The starting design was a 124-residue nanobody that sat against a largely helical face of its target, a STAS domain-containing protein from Actinomycetes. All structures and binding outcomes here were predicted by computer, with nothing measured at the bench.

Target: MTEPGKIIVNTTRVNTTVIMNCSGDLDVTTAAILERQIEDALRTDPAAIVVDLTELDFLAARGMNVLIAATGRLGDRVKFLVVADGPKTRRPMTLIGVDNQVSLHPTRATALAAVDPAGPGATLSV

Starting design: QVQLQESGGGLVQPGSSLRLSCAASGFTLSDSFMHWVRQAPGKGPEWVSSIFGEEGYTNYATSVKGRFSISRDNPSKTLYLQMNSLRPEDSAVYYCARIDDDLSATEDTFERYRGQGTQVTVSS

The predicted pose of the binder on its target:
């Protein structure tokens, strides 16, 4: 279990897709860490960024705002997808309609399929 | 102390428009996640619309998208909901709600950080 008020972001790359695996808390004290990681990932000119919240313990409104802002900022230039399922992540987001703004997927496999619907997307990590 | 007060509800016919207002005090409106939530008799709260962050990103429930418009006026600390093409199923008590940045969204969060509500009744 990640210490309260901390986040760990493990970044991997599959082809032109950057995958960020998040664990711990995404809240007012950690949101800037994820924002910085997204900015750093954008500097590598990816086709897509996938934020995987499967292991996240707590998702606060400030964290949801990071995801919404990233979606709006990236627009059509870079695909931005979020993996979330269950009561700690997906439920809070659907309760306030974040899923209308942010591309939410129940698994990494479904998110990767949405990035490249014709290709083998791959579940590989580097 | 955070205070929220809704107004502008009423009894209207289907197809009518209403504009709800929410007077806010005790916090900076532009820094907060602000929402409209509605609750019909015998049902749980239903999220309607949100306005986020300093840039004012907006979002809507699918049942109201295209008909309702959320806005705010930061200097007057007022949140608005313009409701067009009202339907009988829009009948509910409408609340404005604030979700603190450090909280997750839950049904409890909406109930603790909302105003008294304003009744909207759409009936022929």
């Amino acid at each position: 279990m990640t210490e309260p008020g901390k986040i760990i972001v493990n970044t991997t790359r599959v082809n032109t897709t950057v995958i960020m695996n998040c664990s711990g808390d995404l809240d007012v004290t950690t949101a800037a860490i994820l924002e910085r990681q997204i900015e750093d990932a954008l500097r590598t000119d990816p086709a897509a960024i996938v934020v995987d919240l499967t292991e996240l313990d707590f998702l606060a409104a400030r964290g949801m705002n990071v995801l919404i802002a990233a979606t709006g900022r990236l627009g059509d230039r870079v695909k931005f997808l979020v993996v979330a399922d269950g009561p700690k992540t997906r439920r809070p987001m659907t309760l306030i309609g974040v899923d209308n703004q942010v591309s939410l997927h129940p698994t990494r496999a479904t998110a990767l399929a949405a990035v490249d619907p014709a290709g083998p997307g791959a579940t590989l990590s580097v | 102390q955070v205070q929220l007060q809704e107004s502008g509800g009423g009894l209207v016919q289907p197809g009518s428009s209403l504009r709800l207002s929410c007077a806010a005090s005790g916090f900076t409106l532009s820094d907060s996640f602000m929402h409209w939530v509605r609750q019909a008799p015998g049902k749980g709260p239903e999220w309607v619309s949100s306005i986020f962050g300093e840039e004012g990103y907006t979002n809507y429930a699918t049942s109201v998208k295209g008909r309702f418009s959320i806005s705010r006026d930061n200097p007057s600390k007022t949140l608005y909901l313009q409701m067009n093409s009202l339907r009988p199923e829009d009948s509910a008590v409408y609340y404005c709600a604030r979700i603190d940045d450090d909280l997750s969204a839950t049904e409890d969060t909406f109930e603790r950080y909302r105003g008294q509500g304003t009744q909207v009744t759409v009936s022929s």

Numbering runs sequentially along each chain, without an antibody scheme. The binder's H35, W47, A105 and F110 gathered around target I96, while its F52 and Y57 leaned on target I68. The CDR3 loop made backbone hydrogen bonds to target A61 and R62. Each round compared a variant with the reference, the best design up to that point.

Round 1 tried F110L in CDR3, where phenylalanine lay against target L95 and I96. Per the model, binding moved upward, and the variant became the reference. Leucine kept both contacts, so a smaller aliphatic side chain probably fitted this hydrophobic patch more comfortably than a ring.

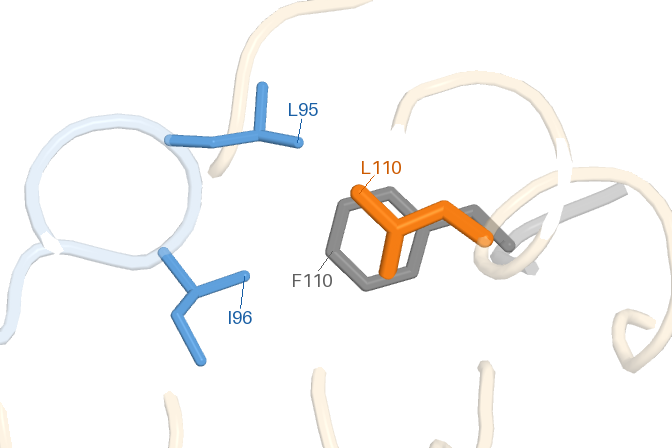
F110L beside target L95 and I96, with the old side chain gray, the new one orange and target residues blue. Here and below, any dashes link polar atoms that lie close in one sampled model; the discussion ignores those that don't recur across predictions.

Round 2 made S104F, replacing a CDR3 serine that touched target F58 and hydrogen-bonded to the L59 backbone. This variant was predicted to be a far weaker binder than the reference and was dropped. Phenylalanine met target F58, K88 and P92 but lacked the hydrogen bond. Its rigid bulk may have been hard to accommodate there.

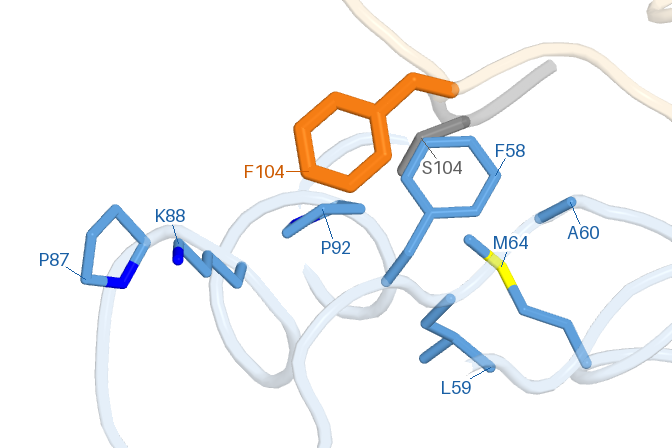
S104F among target residues including F58, L59, K88 and P92.

Round 3 introduced F33N in CDR1, where the ring rested on target A61 and N65. The computed verdict was improvement, making F110L+F33N the reference. Asparagine hydrogen-bonded to target N65, while binder F52 reached target V98 and binder N59 reached target N100. A compact polar residue likely suited this partly polar spot better.

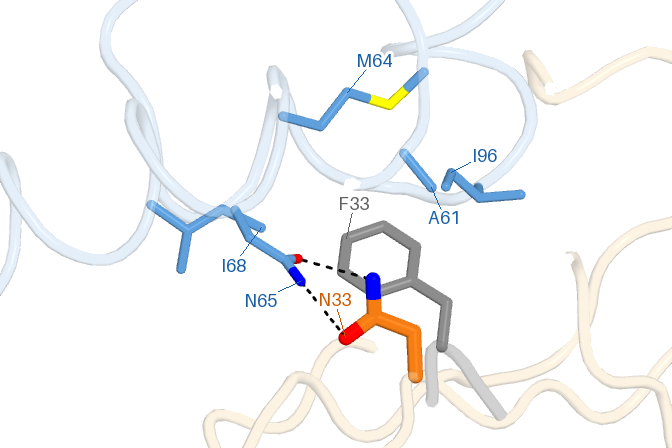
F33N with target A61, M64, N65, I68 and I96.

In round 4, L103M changed a CDR3 residue whose backbone paired with that of target A61. The binder was expected to hold the target much as before, so the reference stayed. Methionine preserved the pairing, which plausibly depended little on the side chain.

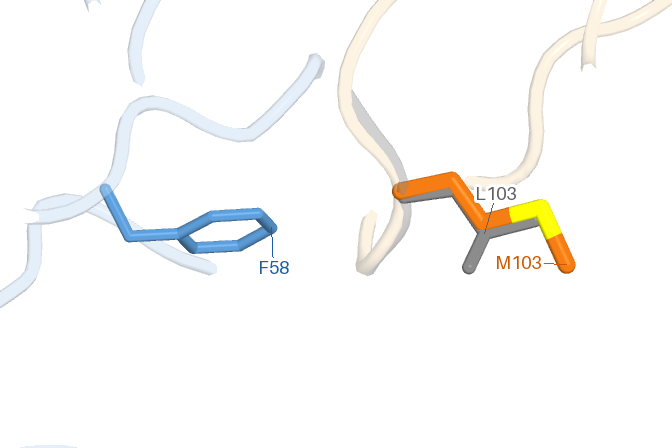
L103M near target F58.

Round 5 brought D100E to a CDR3 position that only grazed target A61. The swap left an about equally good binder in the model and was not kept. Glutamate also just brushed A61, suggesting that extra reach with the same charge offered little.

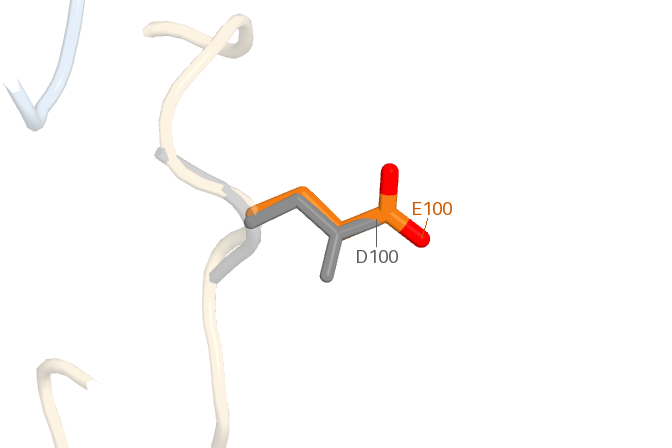
D100E, with no target residue near enough to draw.

Round 6 tested D101E next door, where aspartate formed a salt bridge with target R62 and backbone bonds with A61 and R62. The variant was predicted to engage about as strongly as the reference, which remained. Glutamate lost the salt bridge but kept the backbone bonds and touched target V28 as well as R62, perhaps compensating.

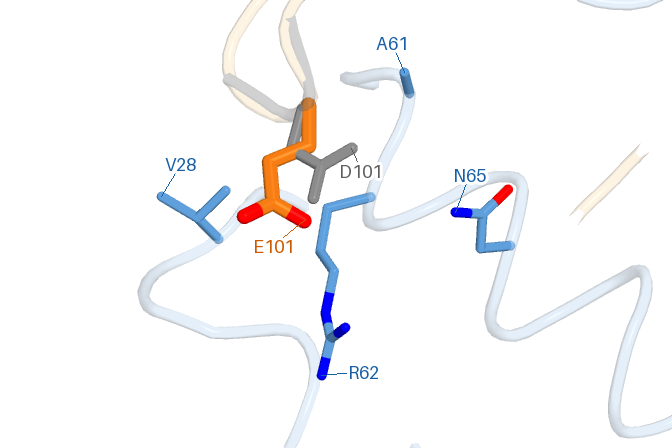
D101E with target V28, A61, R62 and N65.

Round 7 tried T106F, at a CDR3 threonine in faint contact with target L95. Modelled binding moved downward, and the edit was discarded. The ring settled against L95, and some contacts appeared elsewhere, but binder F52 lost target V98 and binder N59 lost target G97 and N100. Making room for the ring may have shifted CDR2.

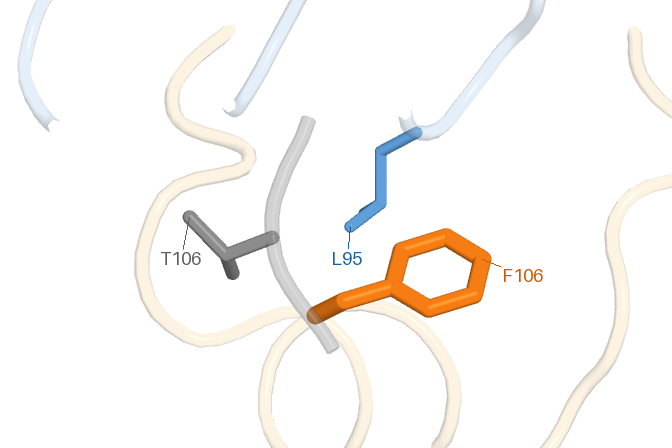
T106F beside target L95.

Round 8 reversed a charge with E55R, at a CDR2 position lacking any persistent target contact. The variant came out neither clearly stronger nor weaker in prediction and was set aside. Arginine found no lasting partner either, which probably explains the indifference.

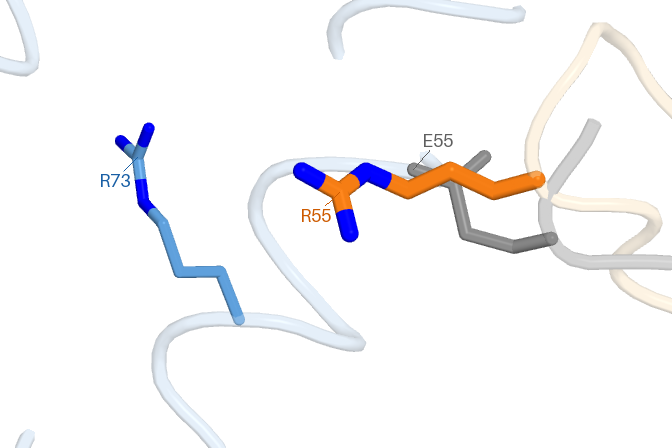
E55R near target R73.

Round 9 placed S104M at the serine that met target F58 and the L59 backbone. The computed verdict was essentially no change, and serine stayed. Like phenylalanine, methionine touched target F58, K88 and P92 without the hydrogen bond. Losing that bond therefore seems insufficient to explain round 2, and a flexible chain may fit where a ring cannot.

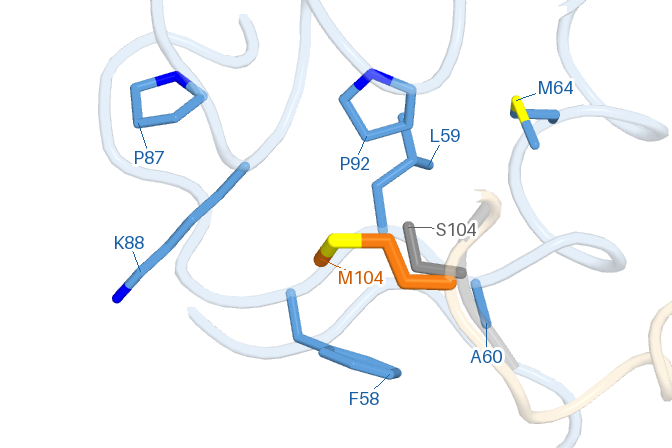
S104M among target residues including F58, L59, K88 and P92.

In round 10, S50I replaced a CDR2 serine hydrogen-bonded to the backbone of target I96. The binder was expected to bind less avidly, so the edit was dropped. Isoleucine made only glancing contact with I96, and binder H35 lost its contact there, although binder I99 gained one. The branched side chain may have crowded its neighbours.

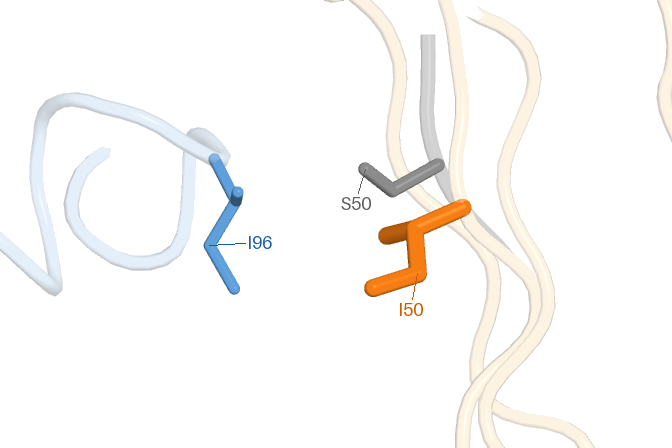
S50I beside target I96.

Round 11 tried S50M at the same hydrogen-bonding serine. This swap left a comparable binder by prediction, and the reference held. Methionine skimmed target I68, I96 and V98, and binder H35 kept its contact. With the hydrogen bond gone here too, isoleucine's branching near the backbone looked the likelier cause of its setback.

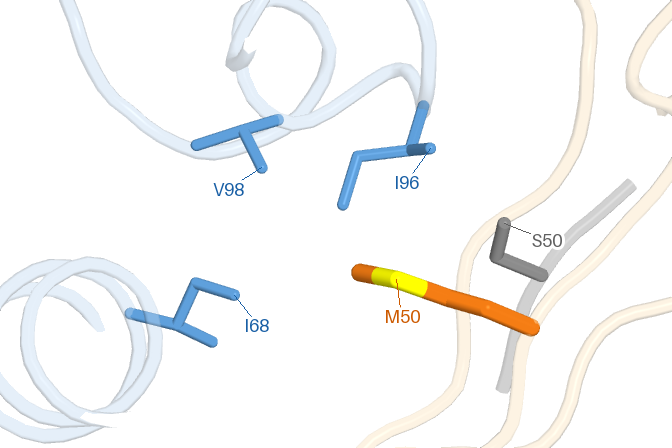
S50M with target I68, I96 and V98.

Round 12 made Y57Q in CDR2, where tyrosine lay across target I68, G72 and Q101. In the model, the variant engaged about as strongly as the reference and was not adopted. Glutamine retained only I68, suggesting that the other contacts contributed little.

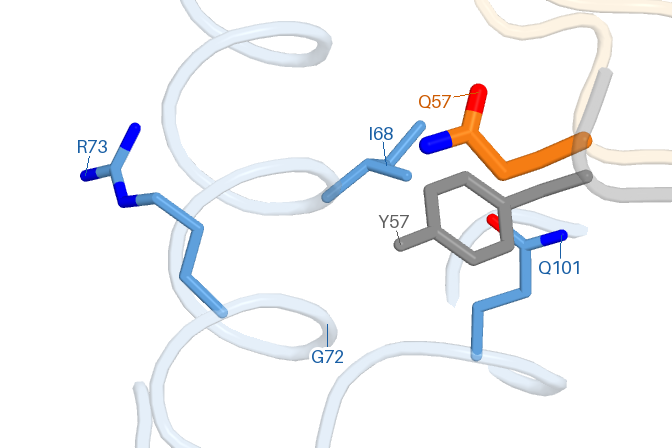
Y57Q with target I68, G72, R73 and Q101.

Round 13 tested N33S, shortening the CDR1 residue that hydrogen-bonded to target N65. Predicted binding moved neither clearly up nor down, so asparagine stayed. Serine lost the bond and only brushed target A61. The benefit in round 3 may thus have come mostly from removing the ring.

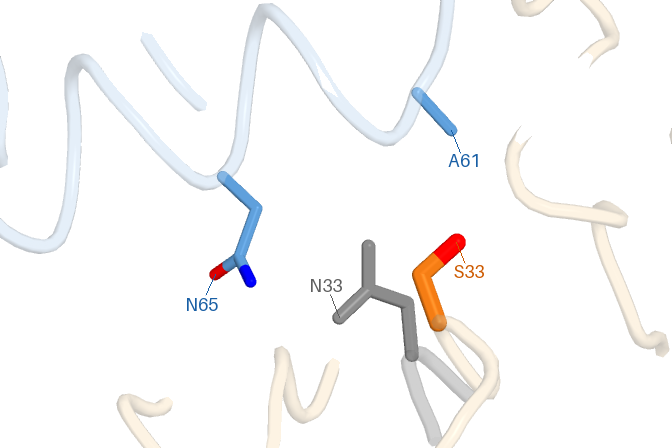
N33S beside target A61 and N65.

Round 14 introduced I99L at a CDR3 residue that scarcely reached target A61. The variant was computed to be about level with the reference and was left behind. Leucine sat more firmly against A61, apparently too modest a difference to matter.

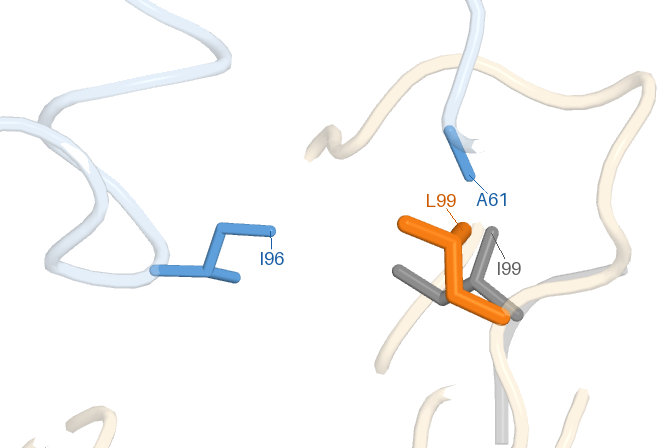
I99L with target A61 and I96.

Round 15 put D100P at the CDR3 aspartate that grazed target A61. The predicted verdict was improvement, and F110L+F33N+D100P became the reference. Proline had no consistent target contact. Binder D31 gained a backbone hydrogen bond to target R62 and binder I99 settled on target A61, while binder D101 lost its backbone bonds and binder D102 left target V28. These trades do not clearly explain the gain, though proline may have stiffened the loop in a useful shape.

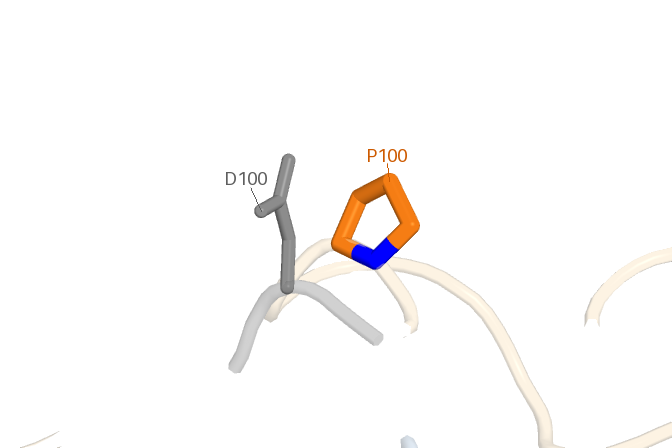
D100P, with no target residue near enough to draw.

In round 16, E107P replaced a CDR3 glutamate lightly touching target L95. The binder was expected to bind much as before, and the edit was not carried forward. Proline pressed against L95, and binder D102 regained target V28, but the new contacts of binder D31 and I99 disappeared. These shifts may have cancelled out.

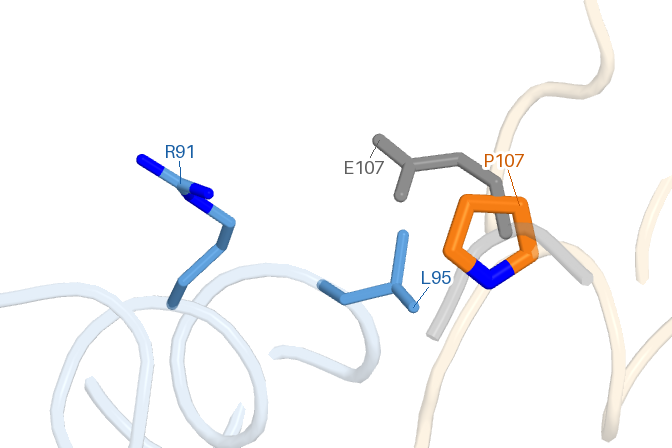
E107P with target R91 and L95.

Round 17 tried L110Y, at the CDR3 leucine nestled against target L95 and I96. The swap left a weaker binder in the model, so leucine stayed. Tyrosine kept both contacts and added a hydrogen bond to the L95 backbone, yet among other shifts, binder F52 lost target I96 and binder Y57 lost target I68. As with phenylalanine, a ring seemed to fit less well.

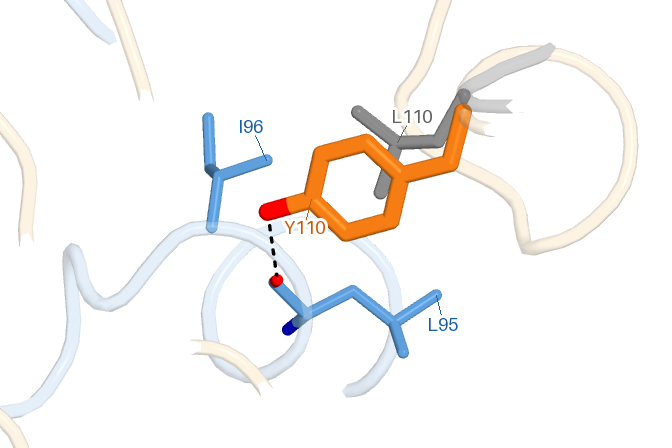
L110Y beside target L95 and I96.

The best design of the series was F33N+D100P+F110L, which ranked far above the start in predicted binding and had a confidently modelled interface.

Final design: QVQLQESGGGLVQPGSSLRLSCAASGFTLSDSNMHWVRQAPGKGPEWVSSIFGEEGYTNYATSVKGRFSISRDNPSKTLYLQMNSLRPEDSAVYYCARIPDDLSATEDTLERYRGQGTQVTVSS

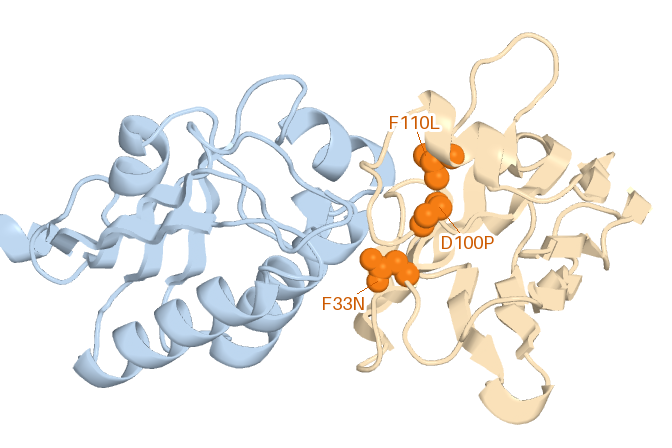
The final complex, with the target pale blue, the binder pale orange and the side chains of F33N+D100P+F110L as orange spheres.

For this target, the predictions favored a hydrophobic core around target I68, L95 and I96, supplied by binder H35, W47, F52, Y57, A105 and L110. Polar contacts flanked it: binder D31, N33, D101, L103 and S104 met the target stretch from L59 to N65, while binder N59 and Y60 bonded to target G97 and N100. Several of these binder positions were never edited, so their preferences remain open.

Where tested, the predictions favored leucine at binder position 110, a small polar residue at 33 and proline at 100. Serine and flexible methionine both served at 50 and 104, and positions 55, 57, 99, 101, 103 and 107 tolerated the one alternative tried. The predictions argued against aromatic rings at 33, 106, 110 and especially 104, and against isoleucine at 50. Fitting the available space appeared to count for more than any single hydrogen bond.